Engineer: Which surface does this nanobody cover? The target is the C-terminal part of a Flavobacteriaceae transcriptional repressor.

Its sequence: MVYPLYNDGNVYTILENTFLNSLKSFSLYEKKHGCPTNNLINEIGDHEKVYQRALKNIIEEWKTALIDLLERGKAENSIKKDISSTAVAVYLISSFEGIRGIRKLYDDDIVINDYLNGLSIYLKQLKH

The starting nanobody: EVQLVESGGGLVQAGGSLRLSCVASGIDIENRALAWYRQPPGNERDWVATIFRKKTYYADSVKGRFTVSRDNAKNTLYLQMNSLEPEDTATYYCWDYFPDIWGQGTLVTVSS

The two are predicted to dock like this:
Amino acid sequence: MVYPLYNDGNVYTILENTFLNSLKSFSLYEKKHGCPTNNLINEIGDHEKVYQRALKNIIEEWKTALIDLLERGKAENSIKKDISSTAVAVYLISSFEGIRGIRKLYDDDIVINDYLNGLSIYLKQLKH
Amino acid sequence: EVQLVESGGGLVQAGGSLRLSCVASGIDIENRALAWYRQPPGNERDWVATIFRKKTYYADSVKGRFTVSRDNAKNTLYLQMNSLEPEDTATYYCWDYFPDIWGQGTLVTVSS
């Protein structure tokens, strides 16, 4: 997830493809191997504090990479300058973690495709 | 295609040591958030350890006994398990948070 965000190129394309490719890989893996998956936000009793610290560091790097990509987009005039890169980054992370949980209720990819369509609409609102 | 393949499990007596390996393909593990989880027989999956960048994190039950590391040249994640206890008996999984891929697991049995 994080390292494709450092690629050169169109910011909108990088954002959309990073999320698409990640969700496609997840869906194919479950179908092929039959293993359940977890999101980062699962809580573990006696390990809660150390586990939360590990997750926080992962989330903070992801957030920083998204902010830097969005700020590059503003500098390149591809992203609206008057949006909060921090707010957008948190929204993108939250929506991705949300769909990873929601998809577990369904046997097909319809809800993932609906999510990706919604993501596309959202990202278009960020275009300069 | 991303794949994670665990190996190195087996039967060991309490107090013994094992090193688990997780070989990755389809991704470069160097800067990824990777973890070890375990599922004791008849129980839910528990977090064991995480490696992200140069930082490592351990569940309290394994801290000081287990060490997670990686070898970027071999694209392999390791879990060195020392001072094993019967409570460490579980199927051990390596996991890449993103794209949220699990290995098939490797069974560790610690006998008293």

Analyst: A mostly helical surface. The nanobody's CDR2 lies along the target's V50 to E61, CDR1 meets Y3, and CDR3 reaches M1, S25, Y29, L40, F96 and R100. Numbering runs sequentially along each chain, with no antibody scheme. All structures and binding changes here are computed by a model, not measured.

Engineer: With the starting design as the baseline, what does F52→V do in CDR2?

Analyst: It is computed to be unfavorable. The phenylalanine rests against the target's N57, I58 and E61, and with valine the model cannot place the binder reliably. Lost surface coverage is one possible cause.

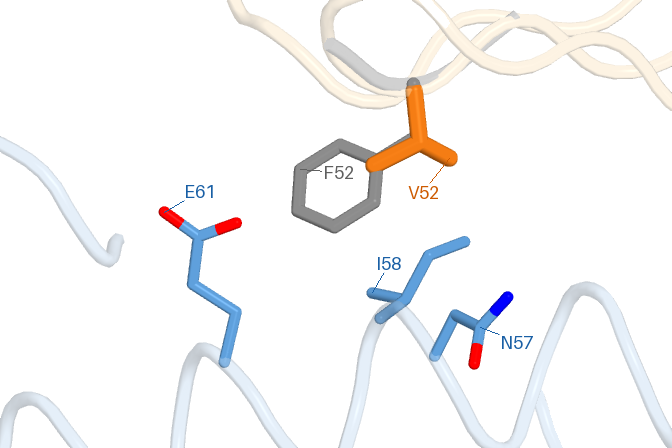
F52→V overlaid on the baseline pose near N57, I58 and E61, with the old side chain gray, the new one orange and target residues blue. Here and below, any dashes link polar atoms that lie close in one sampled model; the text counts only contacts that most of the models share.

Engineer: And F52→G?

Analyst: Predicted binding is reduced, again with an uncertain pose. Glycine offers those target residues no side chain and may loosen the loop. F52 stays.

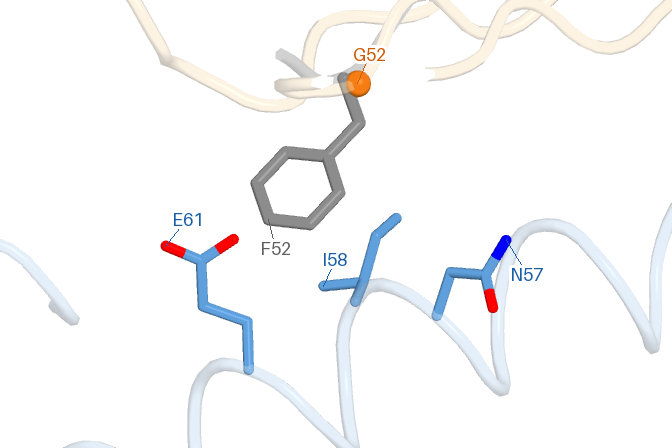
F52→G overlaid on the baseline pose, beside the target's N57, I58 and E61.

Engineer: What about Y57→S + F98→Y + D100→M, spanning CDR2 and CDR3?

Analyst: That is a poorer predicted binder, with no dependable placement. In the baseline, Y57 hydrogen-bonds to the target's N57, F98 touches its M1 and F96, and D100 forms a salt bridge with its R100. Serine shortens the reach, tyrosine adds a hydroxyl and methionine removes the charge, so any could contribute.

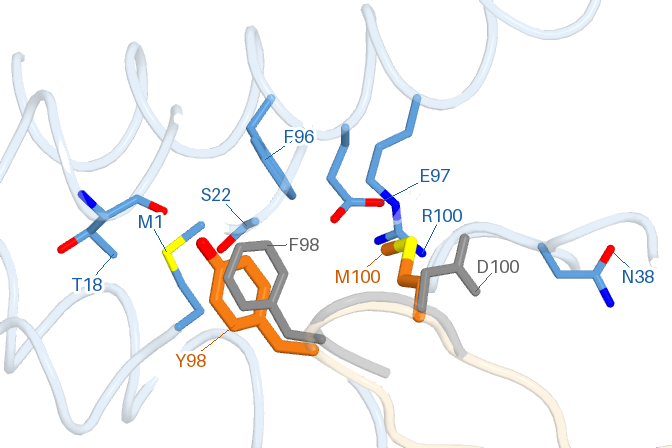
F98→Y and D100→M overlaid on the baseline pose, near the target's M1, F96, E97 and R100.

Engineer: Y57→D + F98→G + I101→D?

Analyst: The variant is less likely to bind, by the model, and its pose is unresolved. It strips away nonpolar surface that meets the target's V50, A54, M1, F96 and Y29. Charged aspartates and a bare glycine are probably poor substitutes.

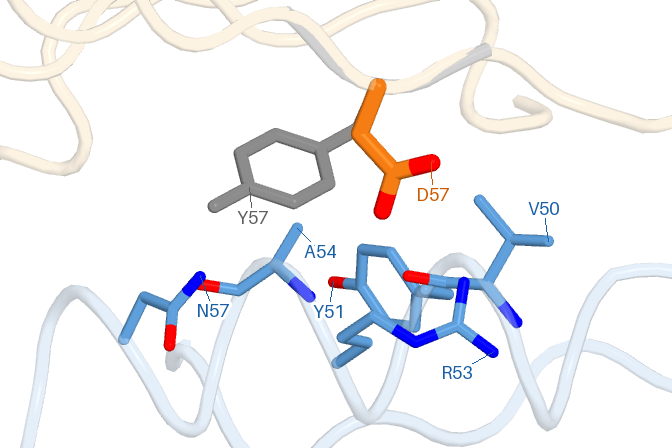
Y57→D overlaid on the baseline pose, among the target's V50, Y51, R53, A54 and N57.

Engineer: How does D28→T + N31→Y in CDR1 fare, together with R53→K in CDR2?

Analyst: Predicted binding is essentially unchanged, so the baseline stands. Position 28 makes no lasting contact either way. Y31 still touches the target's Y3, though positions 31 and 53 both lose hydrogen bonds to it. Lysine preserves the salt bridge to the target's E61.

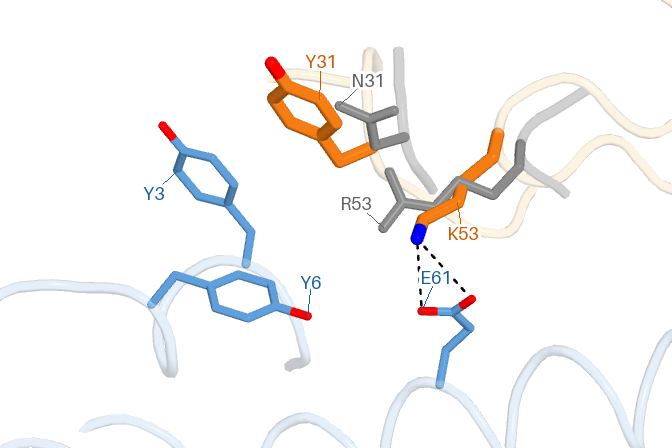
R53→K and N31→Y with the target's Y3, Y6 and E61.

Engineer: Next is F52→W + Y97→H + P99→D.

Analyst: The combination is computed to be unfavorable, and the model is unsure where it sits. Baseline Y97 hydrogen-bonds to the target's E97 and R100, while P99 touches its S25. A bulkier ring at 52, a smaller one at 97 or a looser, more acidic CDR3 could each be responsible.

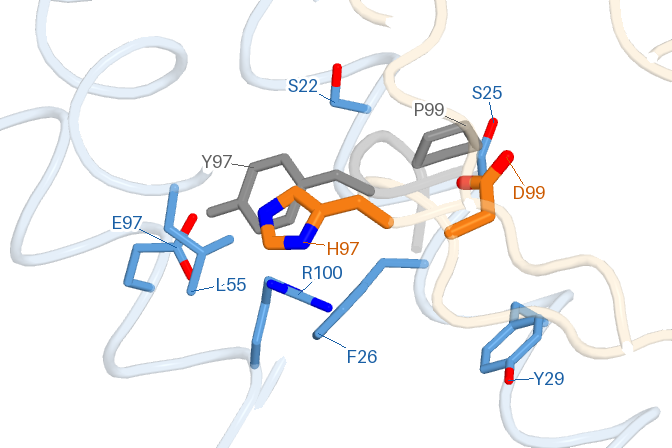
Y97→H and P99→D near the target's S25, F26, E97 and R100.

Engineer: What does T50→N do in CDR2?

Analyst: It makes a poorer predicted binder, with no trustworthy pose. The threonine lies against the target's A54, whose methyl group has nothing to offer an amide. That suggests a spot suited to nonpolar contact.

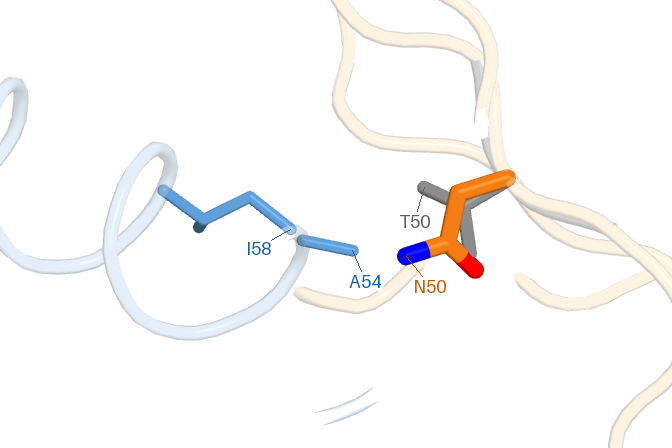
T50→N overlaid on the baseline pose, beside the target's A54 and I58.

Engineer: And R32→N + T50→I + I101→W, one in each CDR?

Analyst: Predicted binding is greatly improved, and this becomes the baseline. I50 adds the target's Y51 to the A54 contact. W101 keeps the contact with the target's Y29, and also lies against S25 and hydrogen-bonds to its backbone. Position 32 merely loses a faint contact with the target's Y3. Fuller packing at 50 and 101 is a plausible explanation, but no mutation is isolated.

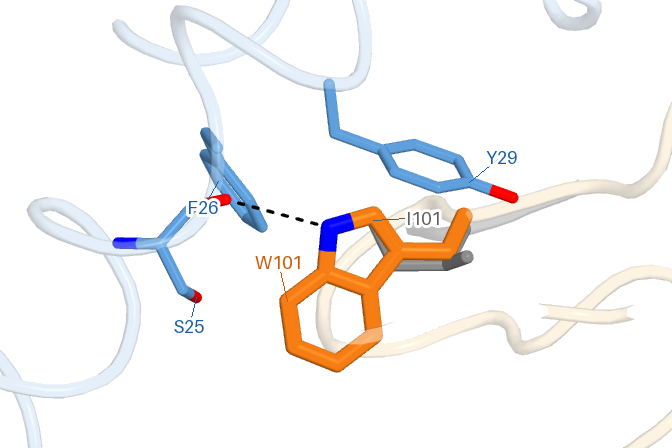
I101→W with the target's S25, F26 and Y29.

Engineer: What about R53→K alone?

Analyst: Predicted binding holds level, and arginine stays. Lysine gives up contact with the target's Y3 but retains the E61 salt bridge, so either positive side chain seems to serve.

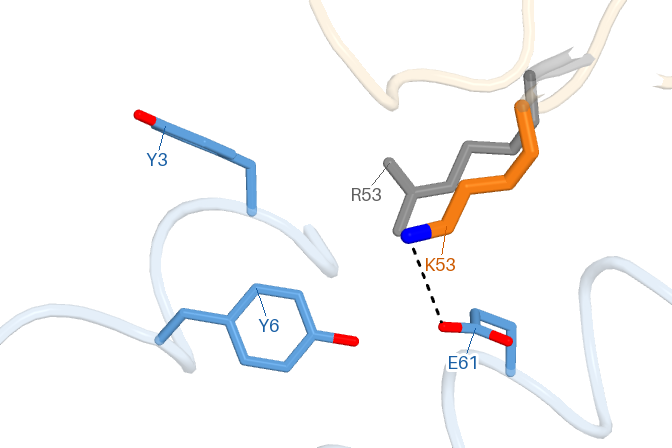
R53→K near the target's Y3, Y6 and E61.

Engineer: R53→N + Y97→S + D100→S?

Analyst: This is much less likely to bind, by the model, and the binder shifts. N53 loses the salt bridge to the target's E61. S97 only grazes the target's I58 and drops the hydrogen bonds to E97 and R100. S100 hydrogen-bonds to the target's E30 and R100 but cannot replace the salt bridges to R100 and R103. Losing charge pairing and a ring together probably explains the large drop.

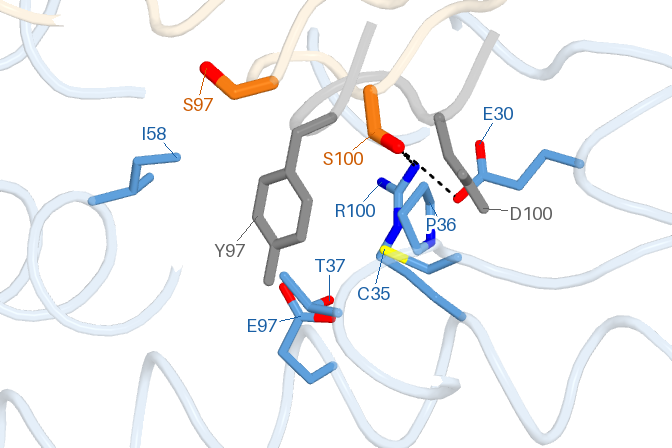
D100→S and Y97→S near the target's E30, I58, E97 and R100.

Engineer: And Y97→F by itself?

Analyst: Predicted binding stays about the same, so tyrosine remains. The hydrogen bonds to the target's E97 and R100 disappear, while the ring settles among its L40, L55 and I58. Either the hydroxyl matters little or the nonpolar contacts compensate.

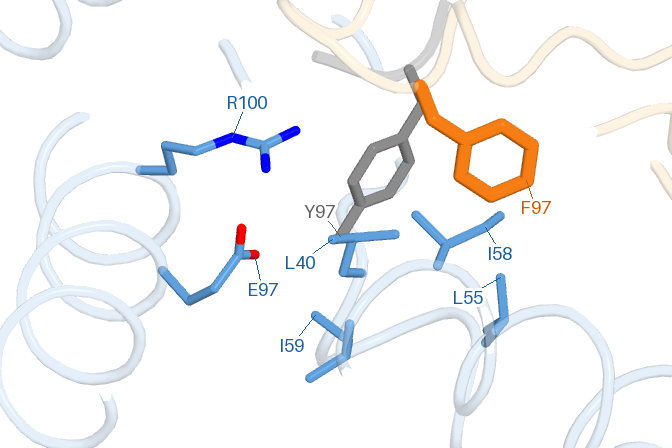
Y97→F among the target's L40, L55, I58, I59, E97 and R100.

Engineer: What happens with N31→Y + I50→T + W101→I?

Analyst: Predicted binding is reduced. Y31 still meets the target's Y3, but T50 loses Y51 and only brushes A54 and I58, while I101 loses Y29 and the S25 hydrogen bond. This supports the larger side chains at 50 and 101, without separating them or clearing Y31.

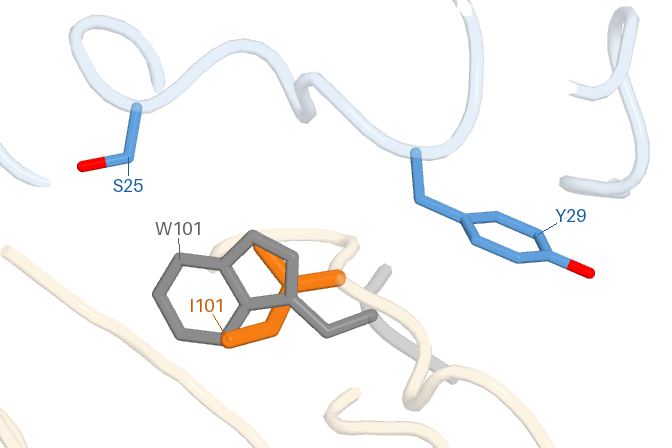
W101→I beside the target's S25 and Y29.

Engineer: How about F52→T?

Analyst: It is a better predicted binder and takes over as the baseline. Where phenylalanine leaned on the target's I58 and E61, threonine hydrogen-bonds to N57 and E61. The binder's R53 trades its E61 salt bridge for a backbone hydrogen bond and gains the target's Y6. Valine is similar in size but lacks the hydroxyl, which points to hydrogen bonding as the benefit, although the valine round used an earlier baseline.

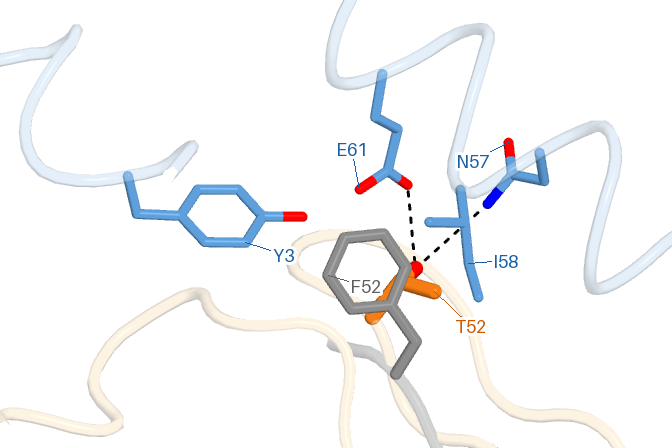
F52→T with the target's Y3, N57, I58 and E61.

Engineer: Then T52→I + Y58→L + F98→Y?

Analyst: That is computed to be strongly unfavorable. I52 touches the target's N57, I58 and E61 but cannot hydrogen-bond through its side chain. Position 58 remains peripheral. Y98 loses the target's V2 and gains a hydrogen bond to its E97. The missing hydroxyl at 52 is a reasonable suspect, though the other mutations may share the cost.

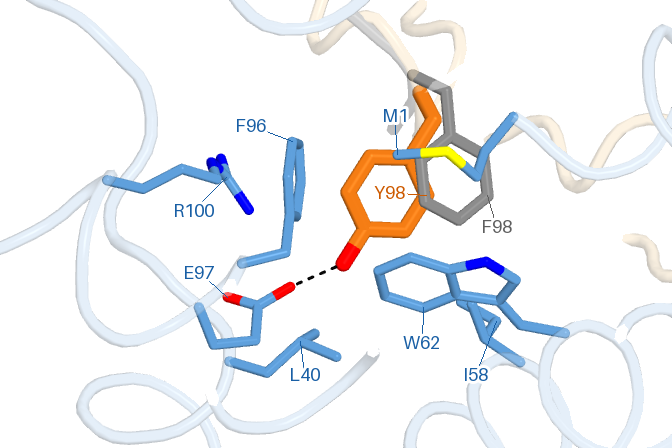
F98→Y near the target's M1, W62, F96 and E97.

Engineer: What does F98→I do?

Analyst: It leaves predicted binding much as it is, and F98 is kept. Isoleucine loses the target's V2 but still reaches M1, W62 and F96, so this hydrophobic patch appears not to require a ring.

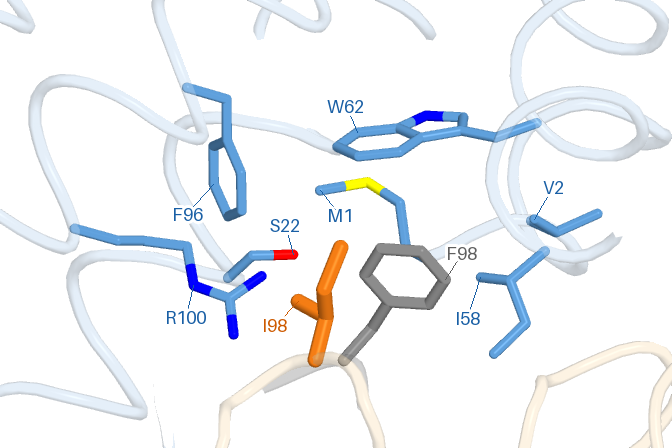
F98→I near the target's M1, V2, W62 and F96.

Engineer: K55→Y, in CDR2?

Analyst: The change is computed to be neutral, so lysine stays. It only skims the target's N57 and E61. Tyrosine sits more firmly against N57, but the binder's T52 loses its hydrogen bond there, perhaps cancelling any gain.

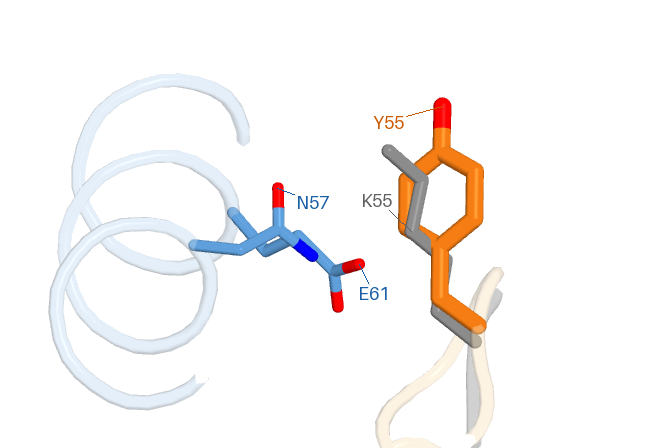
K55→Y beside the target's N57 and E61.

Engineer: And W95→F + F98→E + W101→F, all in CDR3?

Analyst: The result is a poorer predicted binder, in a shifted pose. Position 95 moves from the target's T37 to P36. E98 hydrogen-bonds to the backbone of the target's V2 but leaves W62 and F96, and F101 no longer holds S25 or Y29. A charge at the hydrophobic patch and the lost tryptophan contacts are both plausible costs.

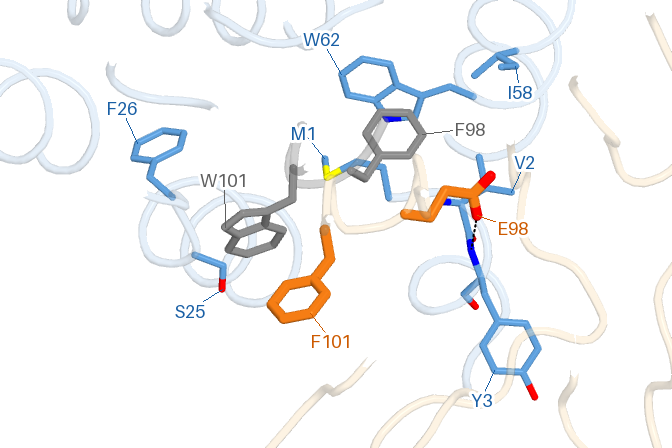
F98→E and W101→F near the target's M1, V2, S25, F26 and W62.

Engineer: What about W95→L?

Analyst: It is more likely to bind, by the model, and becomes the baseline. Tryptophan rested on the target's T37, whereas leucine just grazes L40, so its own contacts don't explain the gain. Nearby, the binder's Y97 gains the target's L55 while losing W62 and the E97 hydrogen bond, and F98 gains I41 and I59. The smaller residue may let CDR3 settle further into that hydrophobic surface.

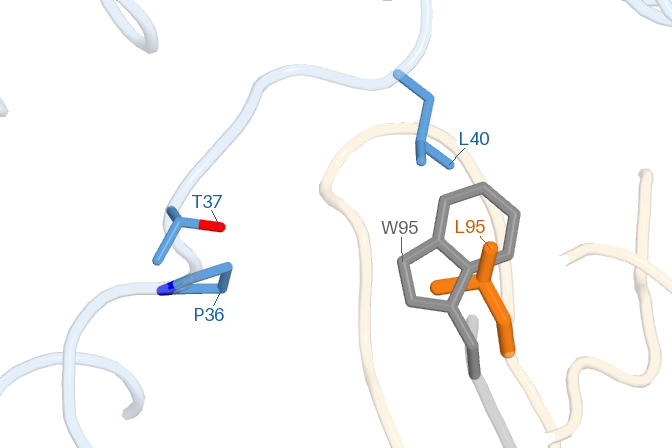
W95→L near the target's P36, T37 and L40.

Engineer: Which design comes out best overall?

Analyst: The one carrying R32→N + T50→I + F52→T + W95→L + I101→W. It is a far better predicted binder than the start, with a confidently modelled interface.

Its sequence: EVQLVESGGGLVQAGGSLRLSCVASGIDIENNALAWYRQPPGNERDWVAIITRKKTYYADSVKGRFTVSRDNAKNTLYLQMNSLEPEDTATYYCLDYFPDWWGQGTLVTVSS

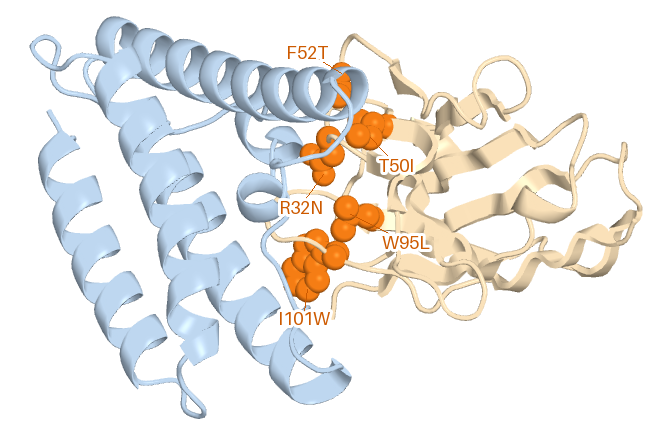
The final complex, with the target pale blue, the binder pale orange and side chains that differ from the start as orange spheres.

Engineer: So what does this target want from a binder?

Analyst: The predictions favor hydrophobic CDR3 contacts with polar anchors around them. The binder's 97 suits an aromatic ring against the target's L40, L55 and I58. Position 98 takes phenylalanine or isoleucine near the target's M1 and W62, while leucine is preferred over tryptophan at 95. W101 covers the target's S25, F26 and Y29, and D100 pairs with its R100, though neither is tested alone.

In CDR2, the predictions favor nonpolar isoleucine at 50, against the target's Y51 and I58, and threonine at 52, hydrogen-bonding to N57 and E61. Arginine or lysine suits 53, and Y57 lies along the same target helix. They disfavor asparagine at 50 and valine or glycine at 52. From combined mutations, and so less certainly, they also argue against charge at 98, smaller side chains at 57, 97 or 101, and removing the charges at 53 and 100.